The target is a bacterial peptidoglycan binding-like domain-containing protein.

Target sequence: MLLSLKQTLNQDSPADPNDVLQVKKALIKTGHYDLPDYGLTPYPDTILFTAIKNFQKDSGLKVNGIICPHGKTIAKLNEELNKENPGVKSPIIRCPQCGGPHGGSKGDLCPDCDAKS

Starting antibody Fv, numbered sequentially along each chain: VH: EVQLVESGGGVVQPGRSLRLSCAASGFALGRKYMHWVRQAPGKGLEWVAVITSAQSRTYYADSVKGRFTISRDNSKSTLYLQMNNLRAEDTAVYYCARDSNRISFSNNQLAYYLGYWGQGTLVTVSS VL: QSVLTQPPSVSAAPGQKVTISCSGSSSNIGRMVVSWYQQLPGTAPKLLIYDNNKRLSGIPDRFSGSKSGTSATLGITGLQTGDEADYYCGTRLFGRPSYVFGGGTKLTVL

Computed backbone of the complex, before any changes:
Amino acid sequence: MLLSLKQTLNQDSPADPNDVLQVKKALIKTGHYDLPDYGLTPYPDTILFTAIKNFQKDSGLKVNGIICPHGKTIAKLNEELNKENPGVKSPIIRCPQCGGPHGGSKGDLCPDCDAKS
Amino acid sequence: EVQLVESGGGVVQPGRSLRLSCAASGFALGRKYMHWVRQAPGKGLEWVAVITSAQSRTYYADSVKGRFTISRDNSKSTLYLQMNNLRAEDTAVYYCARDSNRISFSNNQLAYYLGYWGQGTLVTVSS
Amino acid sequence: QSVLTQPPSVSAAPGQKVTISCSGSSSNIGRMVVSWYQQLPGTAPKLLIYDNNKRLSGIPDRFSGSKSGTSATLGITGLQTGDEADYYCGTRLFGRPSYVFGGGTKLTVL
């Protein structure tokens, strides 16, 4: 798989929902983020940034909890992801109602749209 | 090279306990979901338990809940299965297996496919 | 008591094609992906197919997988005597991080 972030991911700034999902998927693959029982969500959480820091530590990188679109952390993540599925991007699953990315199955409403029903 | 080697099987009486070990090499044990899978003689595969990676959460098949405990010691690179109150139905070859840690392309759930297996260790529960 | 149903056995001649079915439900195959495992006599299982239809590296392309609705299929073409084995489907359950295998299918190459 290949990660491509739209924005820098850090705890102090707004995050792109698809960037969050893709980084969570990557960190599950590396063993630094365990999927919660409630499933994968497009929202940053404290566990995510702890996982980023732990990945950076294990990889000998600066431990700052930040992933830049062209930085060393995303390069190392992509190196780990390509061991099984070289060059394949993880698909974006989108809500049929609003088009927003979500952590559920194809055809599911995202959490916000599901709450309105 | 990834290797998984189970040990600790043997013959035990019903109601007794046994602990299985799985020595892992070639990868960081604490960074992979790890499973136990068993196979009774002449029968099919039965999933037994999983331990996750970062948070070490554990889940069990209904047939073993409350009697079996999966655990690991990352410093020794060893996965364990503690089996208490053993029954004749627990007679099987026990395999440890390493998960892919992969989210499916079709949904955002863990796919759970077991890419690496040990050779197995036989547990016989007999009076 | 397998949640996933497979035929107990299938057979075909060398060079022929065989399919092995795996029937589940909306709570497993219908929502999750399927993997296939081969177990040669006297050996541990090994992964063949993951994510419904993706071959593990080193698996010949005469092995294929597909999924439709709540059922999955393993296809084997150009059968060889070395393909005699037990074959298992497997999947995660939806909503629980539990795994299940099919009951297994014995392939005989005659």
């Amino acid at each position: 798989m290949l990660l491509s972030l739209k924005q820098t991911l850090n705890q102090d700034s707004p995050a792109d929902p698809n960037d969050v999902l893709q980084v969570k998927k990557a960190l599950i693959k590396t063993g630094h983020y365990d999927l919660p029982d409630y499933g994968l969500t497009p929202y940053p959480d404290t566990i995510l940034f702890t996982a980023i820091k732990n990945f950076q530590k294990d990889s000998g990188l600066k431990v700052n909890g930040i992933i830049c679109p062209h930085g060393k952390t995303i390069a190392k993540l992509n190196e780990e992801l390509n061991k099984e599925n070289p060059g394949v991007k993880s698909p974006i699953i989108r809500c049929p109602q609003c088009g927003g990315p979500h952590g559920g199955s194809k055809g599911d409403l995202c959490p916000d749209c599901d709450a309105k029903s | 090279e990834v290797q998984l080697v189970e040990s600790g099987g043997g013959v035990v009486q019903p109601g007794r306990s046994l602990r299985l070990s799985c020595a892992a090499s070639g990868f960081a044990l604490g960074r992979k979901y790890m499973h136990w899978v068993r196979q009774a003689p002449g029968k099919g595969l039965e999933w037994v338990a999983v331990i996750t990676s970062a948070q070490s959460r554990t889940y069990y098949a209904d047939s073993v809940k409350g009697r079996f405990t999966i655990s690991r010691d990352n410093s020794k690179s060893t996965l364990y299965l503690q089996m208490n109150n053993l029954r004749a139905e627990d007679t099987a070859v026990y395999y440890c297996a390493r998960d892919s840690n992969r989210i499916s392309f079709s949904n955002n759930q863990l796919a759970y496919y077991l890419g690496y297996w040990g050779q197995g260790t036989l547990v016989t529960v007999s009076s | 008591q397998s949640v996933l149903t497979q035929p107990p056995s299938v057979s075909a001649a060398p060079g022929q094609k065989v399919t092995i079915s795996c029937s589940g439900s909306s709570s497993n195959i219908g929502r999750m992906v399927v993997s296939w495992y081969q177990q040669l006599p006297g050996t541990a299982p090994k992964l063949l197919i993951y994510d419904n239809n993706k071959r593990l590296s080193g698996i010949p392309d005469r092995f294929s997988g597909s999924k439709s609705g709540t059922s999955a299929t393993l296809g084997i073409t150009g059968l060889q005597t070395g393909d005699e084995a037990d074959y298992y489907c497997g999947t995660r359950l939806f909503g629980r991080p539990s795994y299940v295998f099919g009951g297994g299918t014995k392939l005989t190459v005659l």

Every structure and binding outcome here is a computed prediction, not a measurement.

## Heavy-chain 103

Q: Heavy-chain Ile103, in CDR-H3, packs against target Lys25. Is Ile103 to Tyr predicted to be affinity-enhancing, affinity-reducing or affinity-neutral?

A: Strongly affinity-reducing. No reliable bound structure emerges, perhaps because the ring is too large to fit against this target helix.

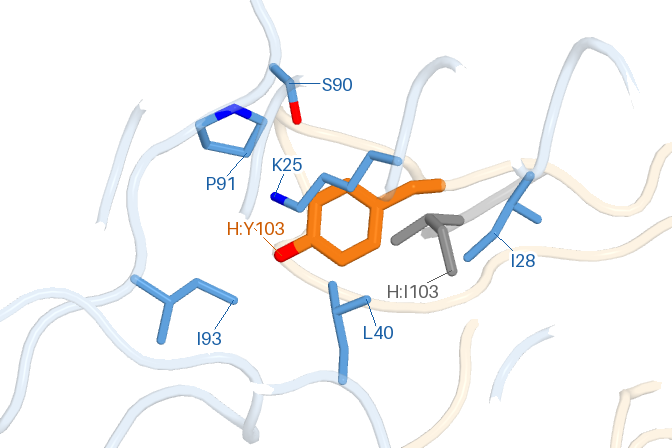
Heavy-chain Ile103 to Tyr, overlaid on the earlier pose near target Lys25 and Ile28, with the old side chain gray, the new orange and target residues blue. The close-ups each come from a single predicted structure, whose polar contacts are dashed; the discussion ignores those that don't recur across predictions.

## Heavy-chain 31, light-chain 50

Q: Heavy-chain Arg31, in CDR-H1, hydrogen-bonds to target Gly31 and His32 and forms a salt bridge with Asp58. Light-chain framework Tyr50 grazes target Asn85. Do Arg31 to Tyr and Tyr50 to Thr push predicted affinity up or down?

A: Down. In a shifted pose, Tyr31 packs on target Gly31 and His32 and hydrogen-bonds to Asp58, while Thr50 has no lasting contact. Losing the charge pair may be costly, though either edit could be responsible.

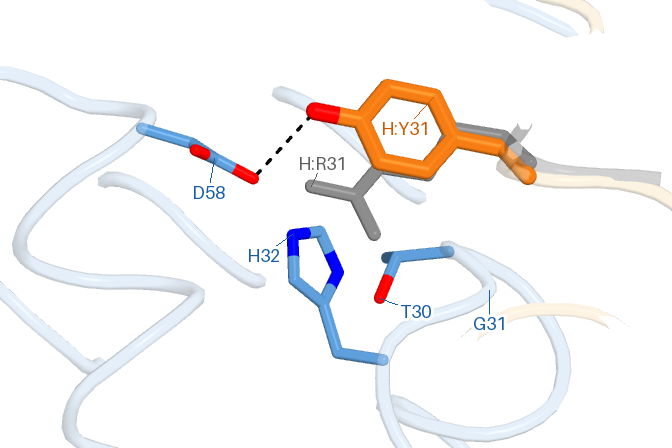
Heavy-chain Arg31 to Tyr in the new pose, near target Gly31, His32 and Asp58.

## Heavy-chain 101

Q: Heavy-chain Asn101, in CDR-H3, hydrogen-bonds to the target's Ile28 backbone and packs on Lys29. With Asn101 to Ser, is predicted binding increased, decreased or unchanged?

A: Essentially unchanged, so the starting design stays. The pose shifts and Ser101 only brushes target Glu84. Heavy-chain Ile103 moves onto target Lys29, and Phe105 onto target Ile28 and Leu40, apparently offsetting the lost contacts.

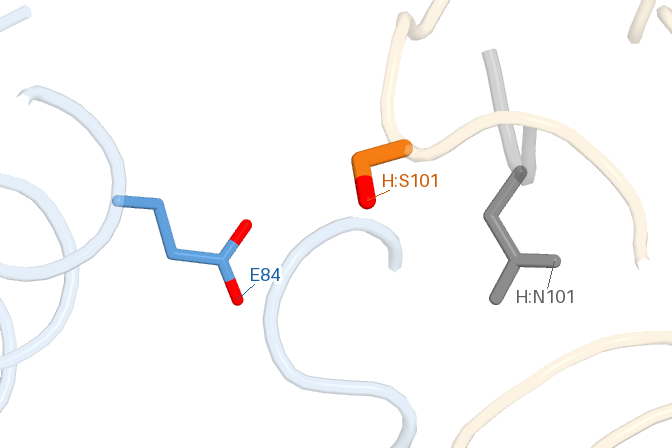
Heavy-chain Asn101 to Ser in the new pose, near target Glu84.

## Heavy-chain 101 and 105

Q: Heavy-chain Asn101 touches target Ile28 and Lys29, and heavy-chain Phe105 packs on target Met1 and Val88. With Asn101 to Tyr and Phe105 to Gln, is the binder expected to become less sticky?

A: Yes, much less, and no dependable pose is found. Added bulk at 101, the loss of a hydrophobic ring at 105, or both could explain it.

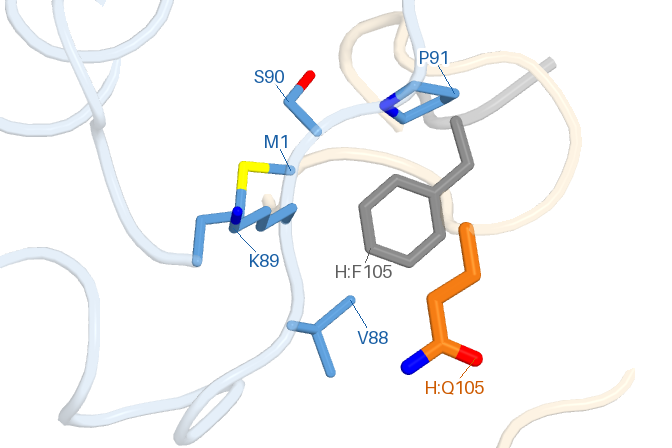
Heavy-chain Phe105 to Gln, overlaid on the earlier pose near target Met1 and Val88.

## Heavy-chain 57 and 107

Q: Heavy-chain Arg57, in CDR-H2, hydrogen-bonds to the target's Leu35 backbone. Heavy-chain Asn107, in CDR-H3, skims target Gly104 and Ser105. Which is predicted to bind more strongly, the running best or the variant with Arg57 to His and Asn107 to His?

A: The running best, by far. The variant cannot be placed reliably. Histidine may lack arginine's reach, but the edit at 107 could also matter.

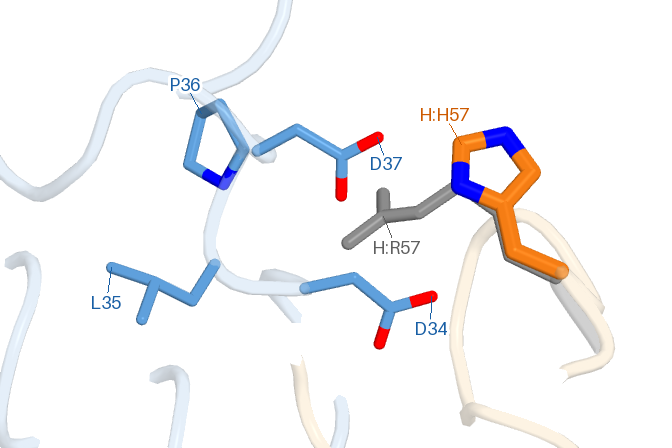
Heavy-chain Arg57 to His, overlaid on the earlier pose near target Asp34, Leu35 and Asp37.

## Heavy-chain 53 and 107

Q: Heavy-chain Ser53, in CDR-H2, hydrogen-bonds to target Asp34 and the Gly31 backbone, while heavy-chain Asn107 lies at the interface's edge. Do Ser53 to Lys and Asn107 to Ile sacrifice predicted binding strength?

A: Yes, heavily, leaving no trustworthy complex. Lysine might seem to suit target Asp34, but there is probably no room for it so near the target backbone. The share due to Ile107 is unknown.

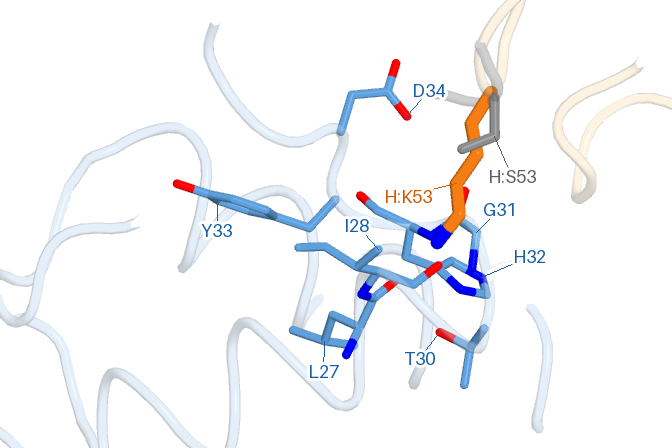
Heavy-chain Ser53 to Lys, overlaid on the earlier pose near target Gly31, His32 and Asp34.

## Heavy-chain 31 and light-chain 50

Q: Heavy-chain Arg31 engages target Gly31, His32 and Asp58, and light-chain Tyr50 lightly touches target Asn85. How would you categorise the predicted effect of Arg31 to Asn with Tyr50 to Gln?

A: Affinity-reducing. Asn31 packs only on target Thr30, and Gln50 finds no stable partner. Both variants lacking Arg31 suggest that target Asp58 prefers a long, positive side chain, although both also replace Tyr50.

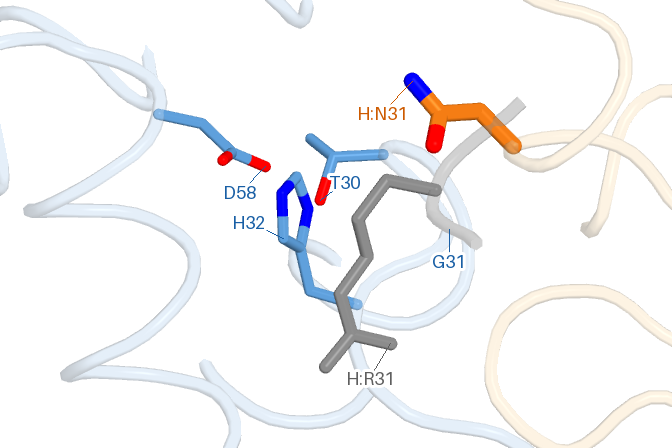
Heavy-chain Arg31 to Asn, near target Thr30, Gly31, His32 and Asp58.

## Heavy-chain 53

Q: Heavy-chain Ser53 nestles against target Gly31 and bonds to Asp34. Would you expect Ser53 to Asn to move affinity up or down?

A: Sharply down, with no convincing pose. Asparagine can still hydrogen-bond and is the only edit, so its greater size is the likely problem.

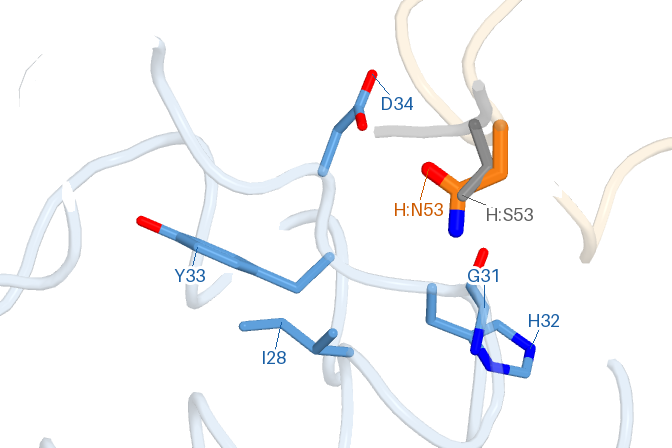
Heavy-chain Ser53 to Asn, near target Gly31, His32 and Asp34.

## Heavy-chain 102

Q: Heavy-chain Arg102, in CDR-H3, makes only glancing contact with target Asn85. Does Arg102 to Gln leave predicted binding increased, decreased or unchanged?

A: Increased, and this variant becomes the running best. The pose shifts, Gln102 hydrogen-bonds to target Lys29, and heavy-chain Lys32 gains a salt bridge with target Glu84. A neutral amide probably suits the lysine better than another positive charge does.

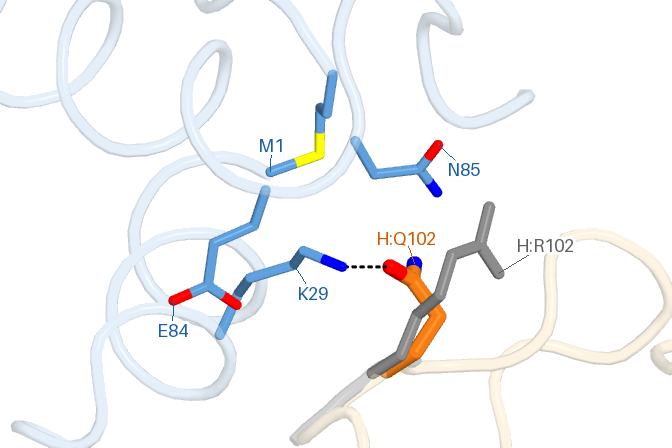
Heavy-chain Arg102 to Gln, near target Lys29, Glu84 and Asn85.

## Heavy-chain 102 again

Q: Heavy-chain Gln102 now hydrogen-bonds to target Lys29. Does Gln102 to Ile make the modelled binder less sticky?

A: Yes, so Gln102 stays. Ile102 packs on target Lys29 but cannot hydrogen-bond through its side chain, which likely matters. The pose also shifts, and heavy-chain Leu110 leaves target Leu35.

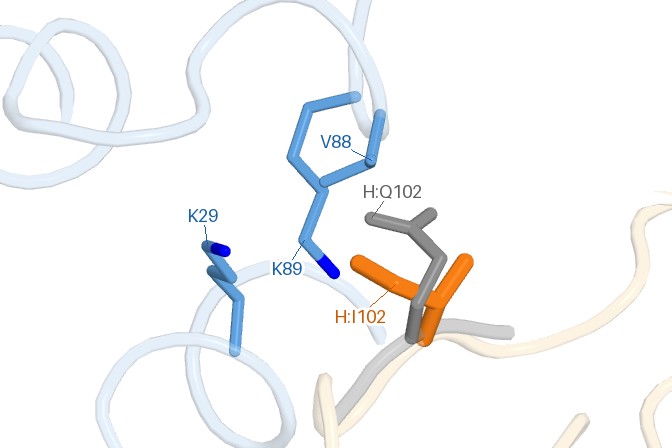
Heavy-chain Gln102 to Ile in the new pose, near target Lys29 and Val88.

## Heavy-chain 54 and 107

Q: Heavy-chain Ala54, in CDR-H2, packs on target His32 and bonds to Asp34 through its backbone. Heavy-chain Asn107 currently has no lasting contact. Rank Ala54 to Phe plus Asn107 to Leu against the running best: which has the stronger predicted binding?

A: The running best, by a wide margin. Phe54 packs on target Gly31 and His32 but loses the Asp34 bond, and heavy-chain Arg31 loses its bonds to target Gly31 and His32. The ring seems to crowd this loop. Leu107 stays clear of the target, though an indirect effect is possible.

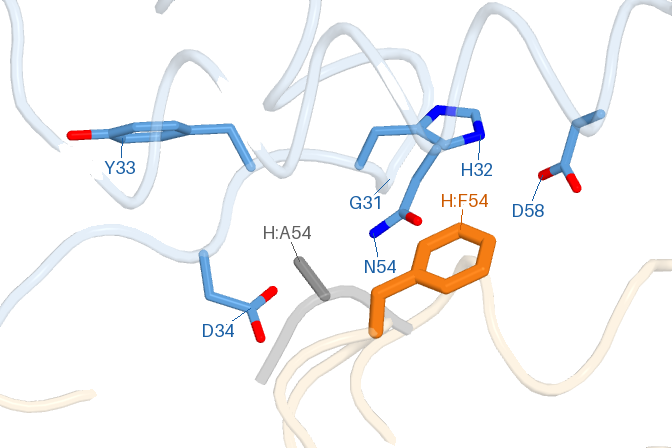
Heavy-chain Ala54 to Phe, near target Gly31, His32 and Asp34.

## Heavy-chain 53 and 103

Q: Heavy-chain Ser53 bonds to target Gly31 and Asp34, and heavy-chain Ile103 now packs on target Lys25 and Ile28. Do Ser53 to Ala and Ile103 to Val sacrifice predicted strength?

A: No, it improves, and both edits join the running best. Ala53 gives up the hydroxyl's bonds but keeps its packing on target Gly31 and its backbone bond to Asp34. Val103 keeps isoleucine's partners. Compact side chains appear to suit both sites, but no new contact explains the gain, and neither edit can be credited alone.

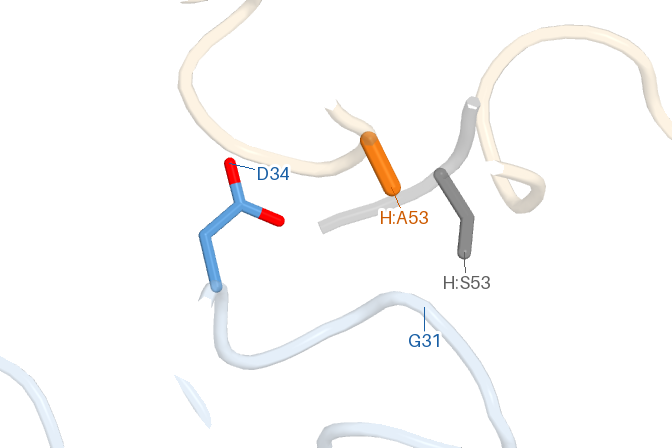
Heavy-chain Ser53 to Ala, near target Gly31 and Asp34.

## Heavy-chain 111

Q: Heavy-chain Ala111, in CDR-H3, has no consistent target contact. Is Ala111 to Asp expected to enhance affinity, reduce it or be neutral?

A: It is about neutral and is not kept. Asp111 also stays off the target, and packing gained by heavy-chain Gln55 and Phe105 may balance that lost by Asn101.

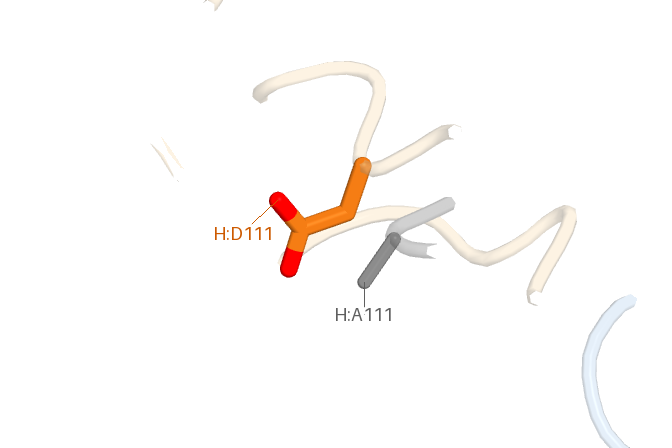
Heavy-chain Ala111 to Asp, with no target residue near enough to draw.

## Heavy-chain 55

Q: Heavy-chain Gln55, in CDR-H2, bonds to target Asp34 through its backbone. In your opinion, does Gln55 to Leu send predicted affinity up or down?

A: Down. Leu55 keeps that bond and packs on target Asp34, but heavy-chain Arg57 loses its bond to target Leu35. A greasy side chain may be a poor neighbour for the carboxylate.

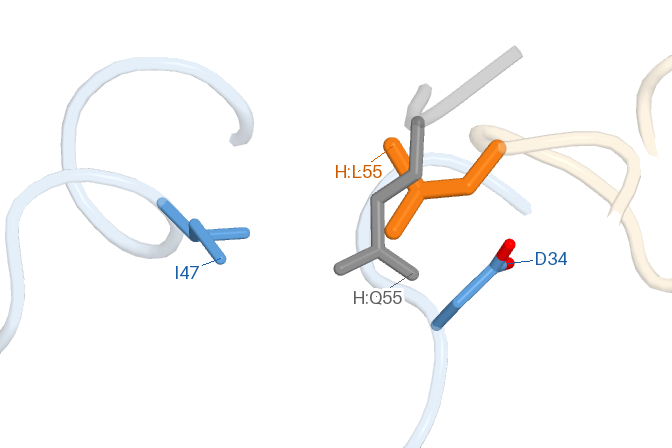
Heavy-chain Gln55 to Leu, near target Asp34 and Ile47.

## Heavy-chain 101, light-chain 95

Q: Heavy-chain Asn101 bonds to the target's Ile28 backbone and packs on Ile28 and Lys29. Light-chain Gly95, in CDR-L3, has no regular contact. With Asn101 to Val and Gly95 to Asn, is predicted binding increased, decreased or unchanged?

A: Increased, and both edits are kept. In a shifted pose, Val101 packs on target Lys29 and bonds to it through the backbone, while Asn95 brushes target Asp37. Heavy-chain Gln55 and Tyr59 gain packing on target Asp34 and Asp37, respectively. The pair may seat the binder better, but their contributions cannot be separated.

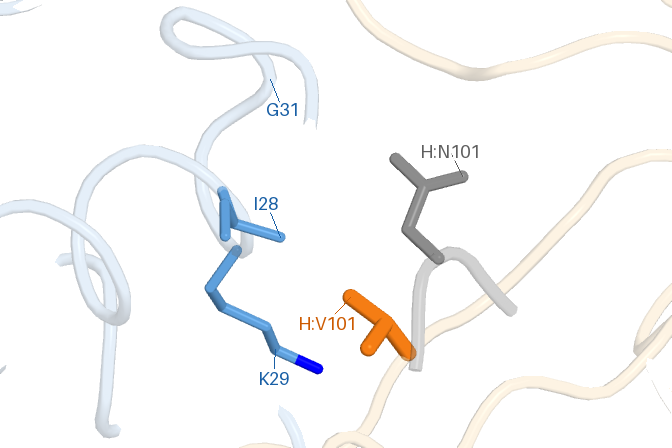
Heavy-chain Asn101 to Val, near target Ile28, Lys29 and Gly31.

## The resulting design

This last variant is the overall best, predicted to bind far better than the start. It carries heavy-chain Ser53 to Ala, Asn101 to Val, Arg102 to Gln and Ile103 to Val, plus light-chain Gly95 to Asn.

Final sequence: VH: EVQLVESGGGVVQPGRSLRLSCAASGFALGRKYMHWVRQAPGKGLEWVAVITAAQSRTYYADSVKGRFTISRDNSKSTLYLQMNNLRAEDTAVYYCARDSVQVSFSNNQLAYYLGYWGQGTLVTVSS VL: QSVLTQPPSVSAAPGQKVTISCSGSSSNIGRMVVSWYQQLPGTAPKLLIYDNNKRLSGIPDRFSGSKSGTSATLGITGLQTGDEADYYCGTRLFNRPSYVFGGGTKLTVL

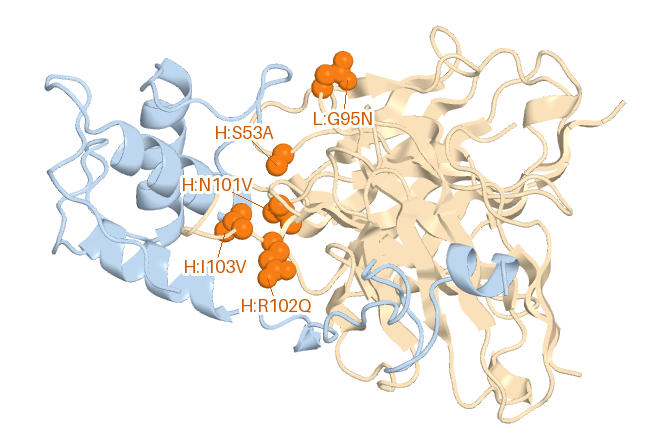
The final complex, with the target pale blue, the binder pale orange and the changed side chains as orange spheres.

## What the target wants

The predictions favor an interface carried by the heavy chain. At the target's loop from Gly31 to Asp37, heavy-chain 53 to 55 bond to Asp34 through their backbones, apparently needing very small side chains at 53 and 54 and a polar one at 55. Heavy-chain Tyr33, Thr52, Arg57 and Tyr59 add hydrogen bonds along this loop, and Arg31 supplies a positive charge for target Asp58.

At the target helix bearing Lys25 and Lys29, the predictions favor compact residues such as valine at heavy-chain 101 and 103. They also favor neutral, polar glutamine at 102, although its bond to Lys29 is not seen in the final pose. Heavy-chain Phe105 covers a largely hydrophobic patch including target Met1, Leu3 and Leu81, while Leu110 packs on target Ile28 and Leu35.

The predictions argue against enlarging heavy-chain 53, tyrosine at 103, and leucine at 55 or isoleucine at 102. Evidence only from paired edits also cautions against rings at 54 or 101 and against replacing heavy-chain Arg31, Arg57, Phe105 or Asn107, or light-chain Tyr50.